# Mutating a minibinder against a Fur family regulator

The target is a Fur family transcriptional regulator from *Megasphaera cerevisiae*.

Target sequence: MVLMDTICRIFEANHWHLTKRKRQVLQVLIDHQTECLTVCDIYRYAEKVYPGIGISTVYRNICLYYSLHILRKFSIYNKQNYYELIDPAHTDSHPYYICSQCGRMKGILDREVVEAFCNCKQKMMTDYAFHIESAKLVYYGICEACNTQEKNG

Starting binder sequence: QIFEEVLEKIEEWLQSDDEDRRDANMMYVIQNFEDEFQKVQLRVLKEYEEEDDEDDEDEEEEEEKEEKIMKKVMKELMKVVEEMAKEEKKQ

Backbone model:
């Protein structure tokens, strides 16, 4: 889990001031760090908690955080970008899932699942002499909310 | 067609005072040209950091500075999208 204090240290190291609006956008990202969010998702969450915040403020700060390596960015099928907080203490990759109906994307941070994913990568390197530079595992499926809606409808 | 629609949204954003309409227009631009938008925004933000405004500003002054920055970003992005549209037509 990423903490505000960790991000404050990054700002100090890069000579950026953590203004009120920057802190507000960061708090939204921290509060939703189990999800991978699009710009629209971040804006929607931020508007609920901080009325009057505009999309321009939200997006400008997202771009800043990406440039400071506070956020990572990835795209699925060249559609829209998803953003996720980078935890400097846990930079290893982890699996993700995305709901094919609602488009919500989440990182899978369960230790057992992460260990299984890492063990698979290690076995590839040892047994197949294949040096992995990067790996991404994404499960496509239907989330509980969308599946429950189907069964009840 | 997408270039012309995005250019129209950028121009409407620059001319309008309606915050809801401006937000909708910007969201459309971001959704279609996010990577280009991000590059321009980072460049412009670096320019304002180099100008080094050391004084803490109140909320109104900060909002005016942010509006200035975003207007510059949208104008620069319009140039980028115009160049992309021109290059595509040369194909």
């Amino acid at each position: 889990m990423v903490l505000m204090d960790t991000i404050c240290r990054i700002f100090e190291a890069n000579h950026w001031h953590l203004t009120k609006r920057k802190r507000q956008v960061l708090q939204v990202l921290i509060d939703h760090q189990t999800e991978c969010l699009t710009v629209c998702d971040i804006y929607r969450y931020a508007e609920k908690v901080y009325p009057g915040i505009g999309i321009s403020t939200v997006y400008r700060n997202i771009c800043l955080y990406y440039s400071l390596h506070i956020l990572r960015k990835f795209s699925i099928y060249n559609k829209q970008n998803y953003y996720e907080l980078i935890d400097p203490a846990h930079t290893d990759s982890h699996p993700y899932y995305i709901c094919s109906q609602c488009g919500r994307m989440k990182g899978i941070l369960d230790r057992e699942v992460v260990e299984a994913f890492c063990n698979c990568k290690q076995k590839m390197m040892t047994d197949y002499a294949f040096h992995i530079e990067s790996a991404k595992l994404v499960y496509y499926g239907i989330c509980e909310a969308c599946n429950t809606q189907e069964k009840n409808g | 067609q997408i270039f012309e629609e995005v250019l129209e949204k950028i121009e409407e954003w620059l001319q309008s005072d309606d915050e809801d309409r401006r937000d909708a227009n910007m969201m459309y631009v971001i959704q279609n040209f996010e990577d280009e938008f991000q590059k321009v925004q980072l460049r412009v933000l670096k320019e304002y950091e180099e100008e080094d405004d050391e004084d803490d500003e109140d909320e109104e002054e900060e909002e005016e500075k942010e509006e200035k920055i975003m207007k510059k970003v949208m104008k620069e992005l319009m140039k980028v999208v115009e160049e992309m549209a021109k290059e595509e037509k040369k194909q």

Every structure and binding outcome here comes from computation, and none from measurement.

## Binder helices 2 and 3

Round 1 tests D35L in binder helix 3, where the aspartate forms a salt bridge with target K73 and a hydrogen bond with target N81. Predicted affinity falls, and the starting design stays. The variant cannot be placed reliably on the target. Leucine has neither a charge nor side-chain oxygens, so the loss of those polar links is the likely cause.

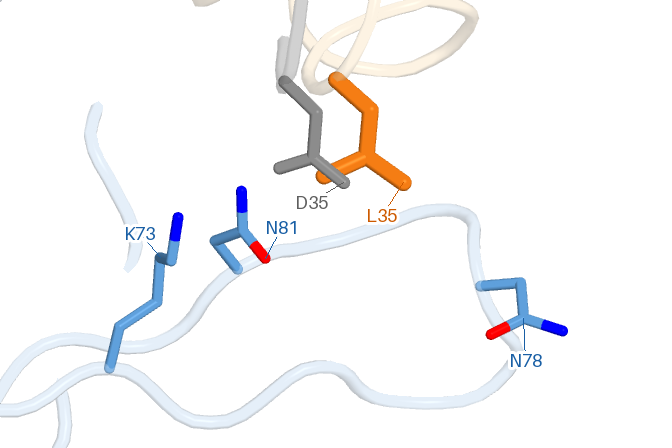
Binder mutation D35L beside target K73, N78 and N81, with the old side chain gray, the new one orange and the target residues blue. Throughout, dashed lines are the polar contacts of just the one model drawn; a bond that most other predictions lack is treated as absent in the text.

Round 2 makes I30V in helix 2, at an isoleucine that rests against target V39, I55 and Y59. The variant scores below the starting design and is dropped. Its binding position is uncertain. Valine is one carbon smaller and may fill this hydrophobic patch less completely.

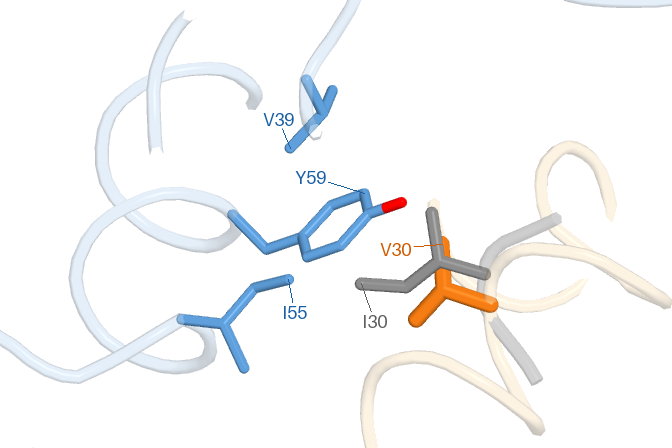
Binder mutation I30V with target V39, I55 and Y59.

In round 3, E49K reverses the charge of a helix 3 residue lying against target W16. Computed binding goes up, and E49K is carried forward. The lysine keeps the W16 contact and adds a hydrogen bond to the backbone of target N14. Its long chain can lie along the tryptophan ring while its amine donates to a backbone carbonyl, which a charged glutamate cannot do. This plausibly accounts for the gain.

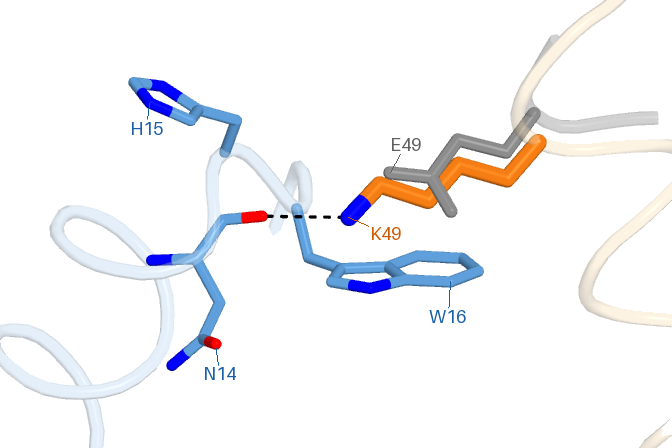
Binder mutation E49K with target N14, H15 and W16.

## Along the target helix from I55 to S67

Round 4 tries E66D in helix 4. The glutamate hydrogen-bonds to target S56 and T57, including the T57 backbone, lies against T57 and R60, and forms a salt bridge with R60. Predicted affinity is about unchanged, so E66 stays. Aspartate keeps only the R60 interactions, while binder I30 picks up contact with target V39. The hydrogen bonds therefore seem dispensable, at least while the charge pair survives.

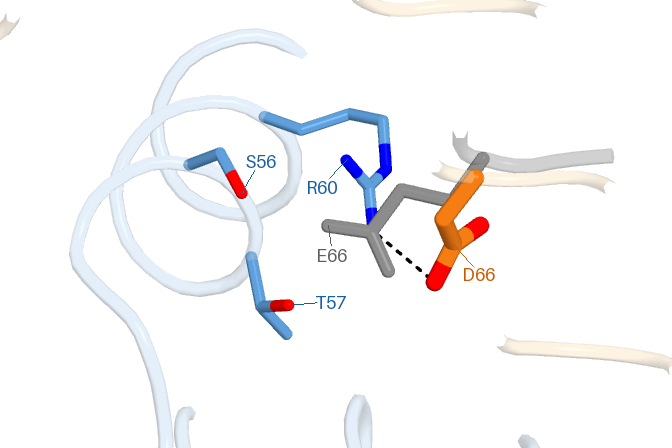
Binder mutation E66D with target S56, T57 and R60.

Round 5 introduces Q38A in helix 3. The glutamine sits against target C63, Y66 and K73 and hydrogen-bonds to K73. This design ranks worse than the best design so far and is set aside. Alanine only grazes target Y59 and C63. Binder L42 also loses target C63, and binder K49 loses its bond to target N14, suggesting that glutamine's reach and polar tip help seat the whole helix.

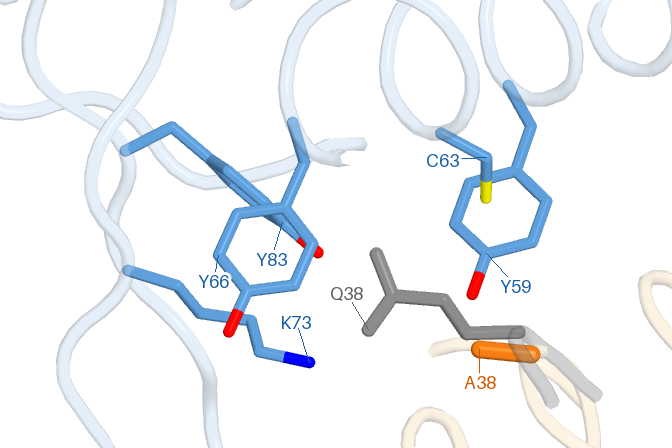
Binder mutation Q38A with target Y59, C63, Y66, K73 and Y83.

Round 6 makes D23M in helix 2, where the aspartate touches target I55. Computed binding goes down sharply, and D23 is retained. No dependable bound arrangement emerges. The I55 contact alone does not explain this, since methionine should suit a nonpolar neighbor. In the starting design D23 also hydrogen-bonds to target Y43, so a short polar side chain may matter here.

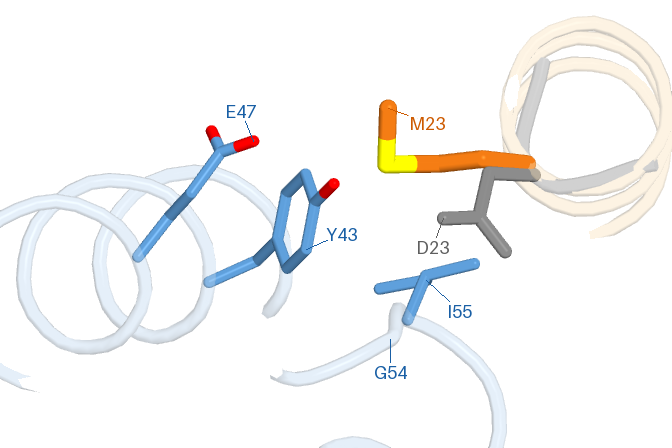
Binder mutation D23M, laid onto the earlier design's pose, with target Y43, E47, G54 and I55.

Round 7 tests L42F, at a helix 3 leucine that contacts target C63 and S67. It scores below the best design so far and is not kept. Phenylalanine finds no lasting contact with the target. Binder I30 gains target V39, but binder Q38 loses target Y66 and binder K49 loses its bond to target N14. The ring is probably too bulky for the site and shifts the helix.

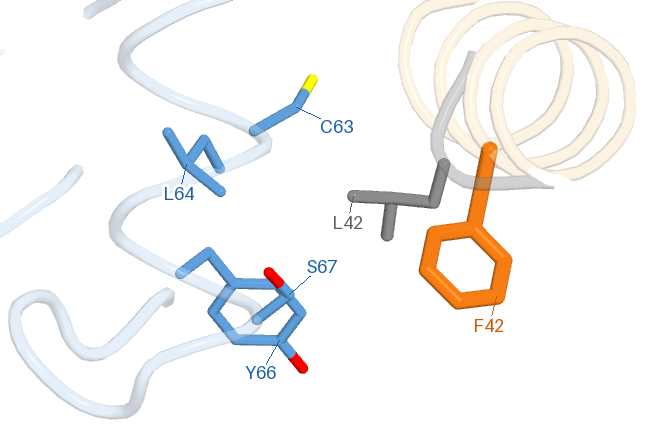
Binder mutation L42F with target C63, L64, Y66 and S67.

Round 8 brings E34Y to helix 3. The glutamate lies against target Y59 and N81, with a backbone hydrogen bond to Y59 and a further hydrogen bond to target Y83. Predicted affinity falls steeply, so E34 remains. The modelled complex is too uncertain to read new contacts from. A large neutral ring likely cannot reproduce the carboxylate's hydrogen bonding in the same space.

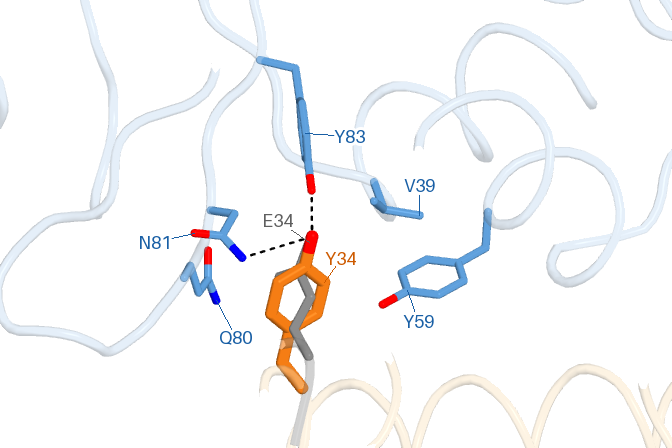
Binder mutation E34Y with target V39, Y59, Q80, N81 and Y83.

## Binder helix 4 near target R60

In round 9, I69T replaces a helix 4 isoleucine that only brushes target R60. The variant ranks better, making E49K/I69T the best design so far. Threonine has no persistent target contact, but binder Q41 now reaches target C63. The contacts at position 69 do not explain the gain, which may come indirectly from how the binder's helices settle together.

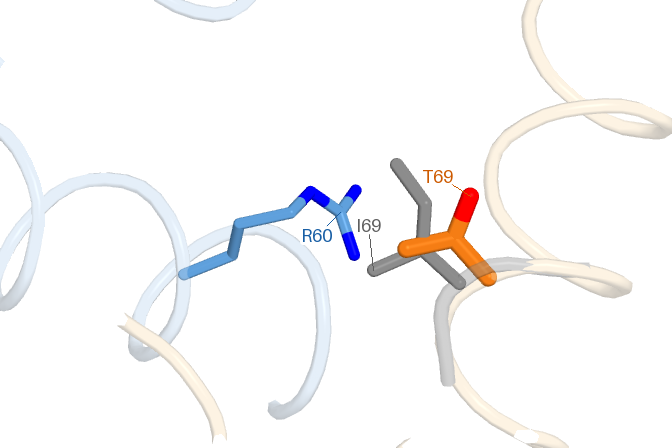
Binder mutation I69T with target R60.

Round 10 applies T69F to that threonine, which holds no steady contact with the target. Computed binding stays about level, and T69 is kept. Phenylalanine lies against target R60, while binder I30 and E62 gain target V39 and T19, respectively. However, binder Q41 and L45 both lose R60, and L45 also loses target L64. The ring seems to compete with helix 3 for the arginine, so that gains and losses cancel.

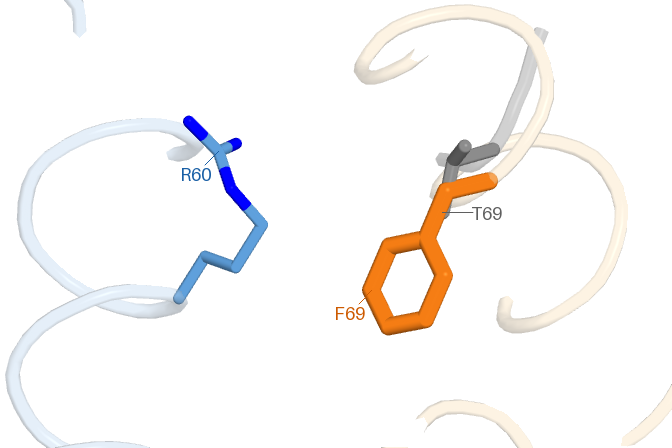
Binder mutation T69F with target R60.

## The target-facing side of binder helix 3

Round 11 tests L42V, shortening the leucine that meets target C63 and S67. It scores far below the best design so far and is dropped. Valine makes no stable target contact, and binder I30 loses target I55, although binder E62 gains a salt bridge with target K22. Valine is probably too short to span the gap to the target helix.

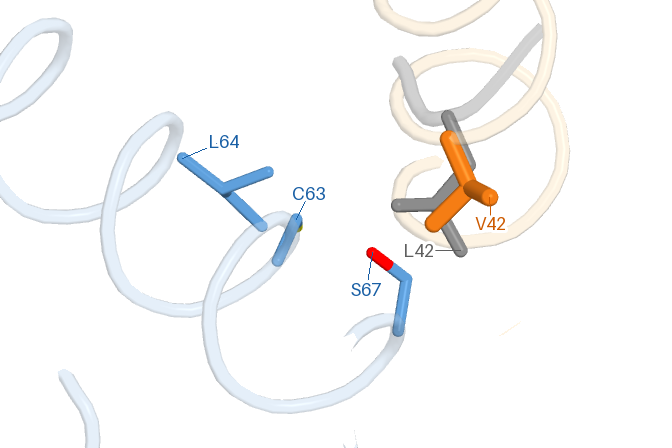
Binder mutation L42V with target C63, L64 and S67.

Round 12 tries D35L on the E49K/I69T design, where the aspartate still pairs with target K73 and hydrogen-bonds to target N81. Predicted affinity falls by a wide margin, and D35 stays. As in round 1, the variant has no well-defined placement. A loss on both backgrounds supports the view that this site needs a polar, probably acidic, partner.

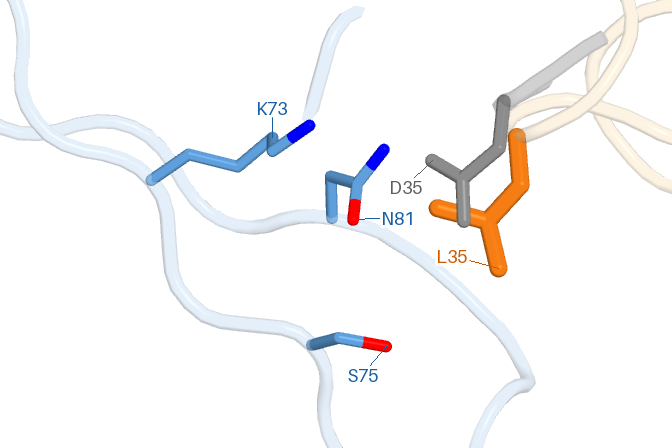
Binder mutation D35L with target K73, S75 and N81.

Round 13 makes L42I, exchanging the leucine against target C63 and S67 for its isomer. Predicted affinity rises, and L42I/E49K/I69T becomes the best design so far. Isoleucine keeps both contacts, and binder I30 gains target V39. Branching closer to the backbone may give a snugger fit. Valine branches the same way, so the benefit appears to need isoleucine's extra length too.

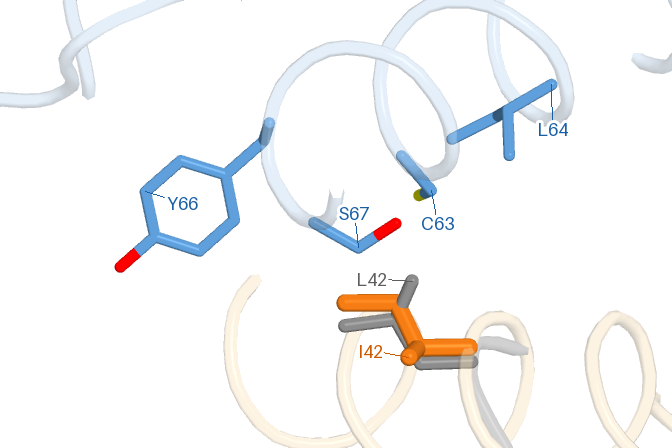
Binder mutation L42I with target C63, L64, Y66 and S67.

In round 14, I42Q puts an amide where the isoleucine meets target C63 and S67. The design ranks far worse, so I42 is retained. Glutamine just skims S67. Binder Q38 loses its backbone hydrogen bond to target Y59 and its contact with target Y66, and binder L45 loses target R60. New contacts from binder Q31 to target C40 and binder E63 to target R21 do not compensate. The site likely prefers a compact nonpolar group to a flexible polar one.

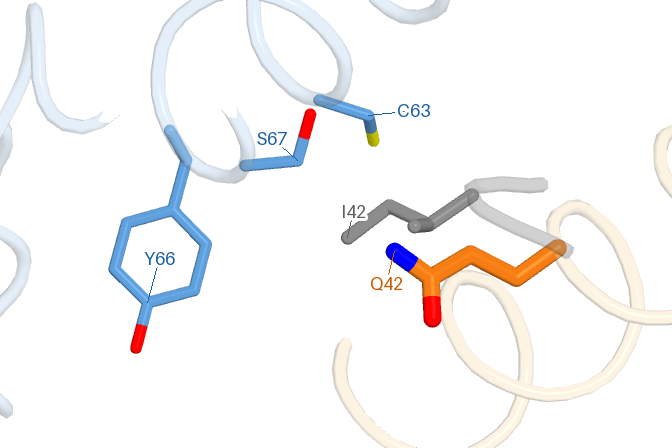
Binder mutation I42Q with target C63, Y66 and S67.

Round 15 tests F37R, at a phenylalanine resting on target Y59. Computed binding goes down a long way, and F37 stays. Arginine still touches Y59, but binder Q38 loses its backbone hydrogen bond to that tyrosine, and binder M26 and I30 lose target S56 and I55, respectively. A flexible, charged side chain probably cannot support the surrounding hydrophobic cluster as the ring does.

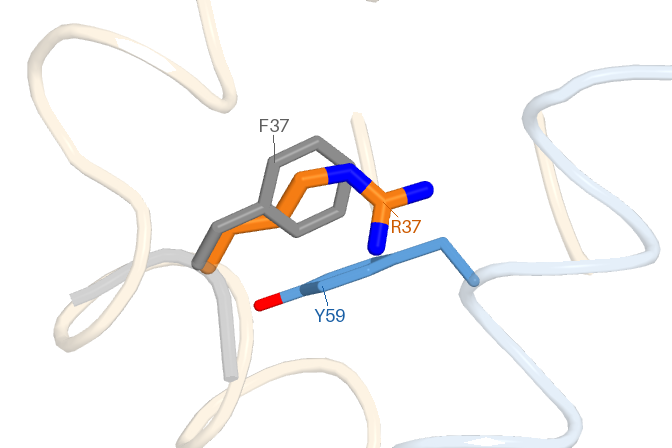
Binder mutation F37R with target Y59.

Round 16 makes L45V, at a leucine lying against target R60 and L64. It scores about the same as the best design so far, and L45 is kept. Valine touches target W16 instead, while binder K49 loses its bond to target N14 and binder M70 loses target S56. The position seems to tolerate a smaller hydrophobic residue, though the contacts do not show why these losses cost so little.

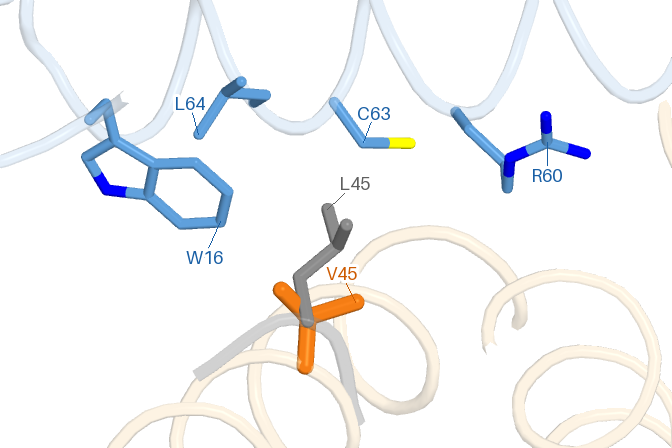
Binder mutation L45V with target W16, R60, C63 and L64.

## The whole interface

The best design overall is L42I/E49K/I69T. It ranks far better than the starting design, and its interface is predicted with confidence.

Final binder sequence: QIFEEVLEKIEEWLQSDDEDRRDANMMYVIQNFEDEFQKVQIRVLKEYKEEDDEDDEDEEEEEEKEEKTMKKVMKELMKVVEEMAKEEKKQ

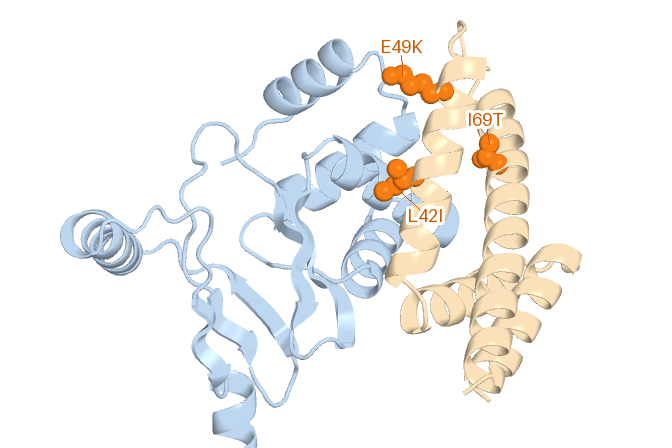
The final complex, with the target pale blue, the binder pale orange and the side chains changed by L42I/E49K/I69T as orange spheres.

The predictions favor a binder that covers target V39, I55 and Y59 with hydrophobic side chains, notably isoleucine at binder position 30 and phenylalanine at 37. Around this patch they favor specific polar partners: binder D23 for target Y43, binder E34 for target N81 and Y83, binder D35 for target K73 and N81, and binder Q38 for target K73 and Y83. Binder M26, M27, Q41 and M70 also touch the target, but their importance is untested.

Against target C63 and S67, binder position 42 does best with a medium-sized aliphatic residue, isoleucine ahead of leucine. Lysine is favored over glutamate at 49, beside target N14 and W16, and threonine over isoleucine at 69, apparently through an indirect effect. There is room for valine at 45, phenylalanine at 69, and either acidic residue at 66 opposite target R60.

The predictions argue against hydrophobic or aromatic replacements for the binder's acids at 23, 34 and 35, against shortening 30 or 38, against arginine at 37, and against a smaller, bulkier or polar side chain at 42.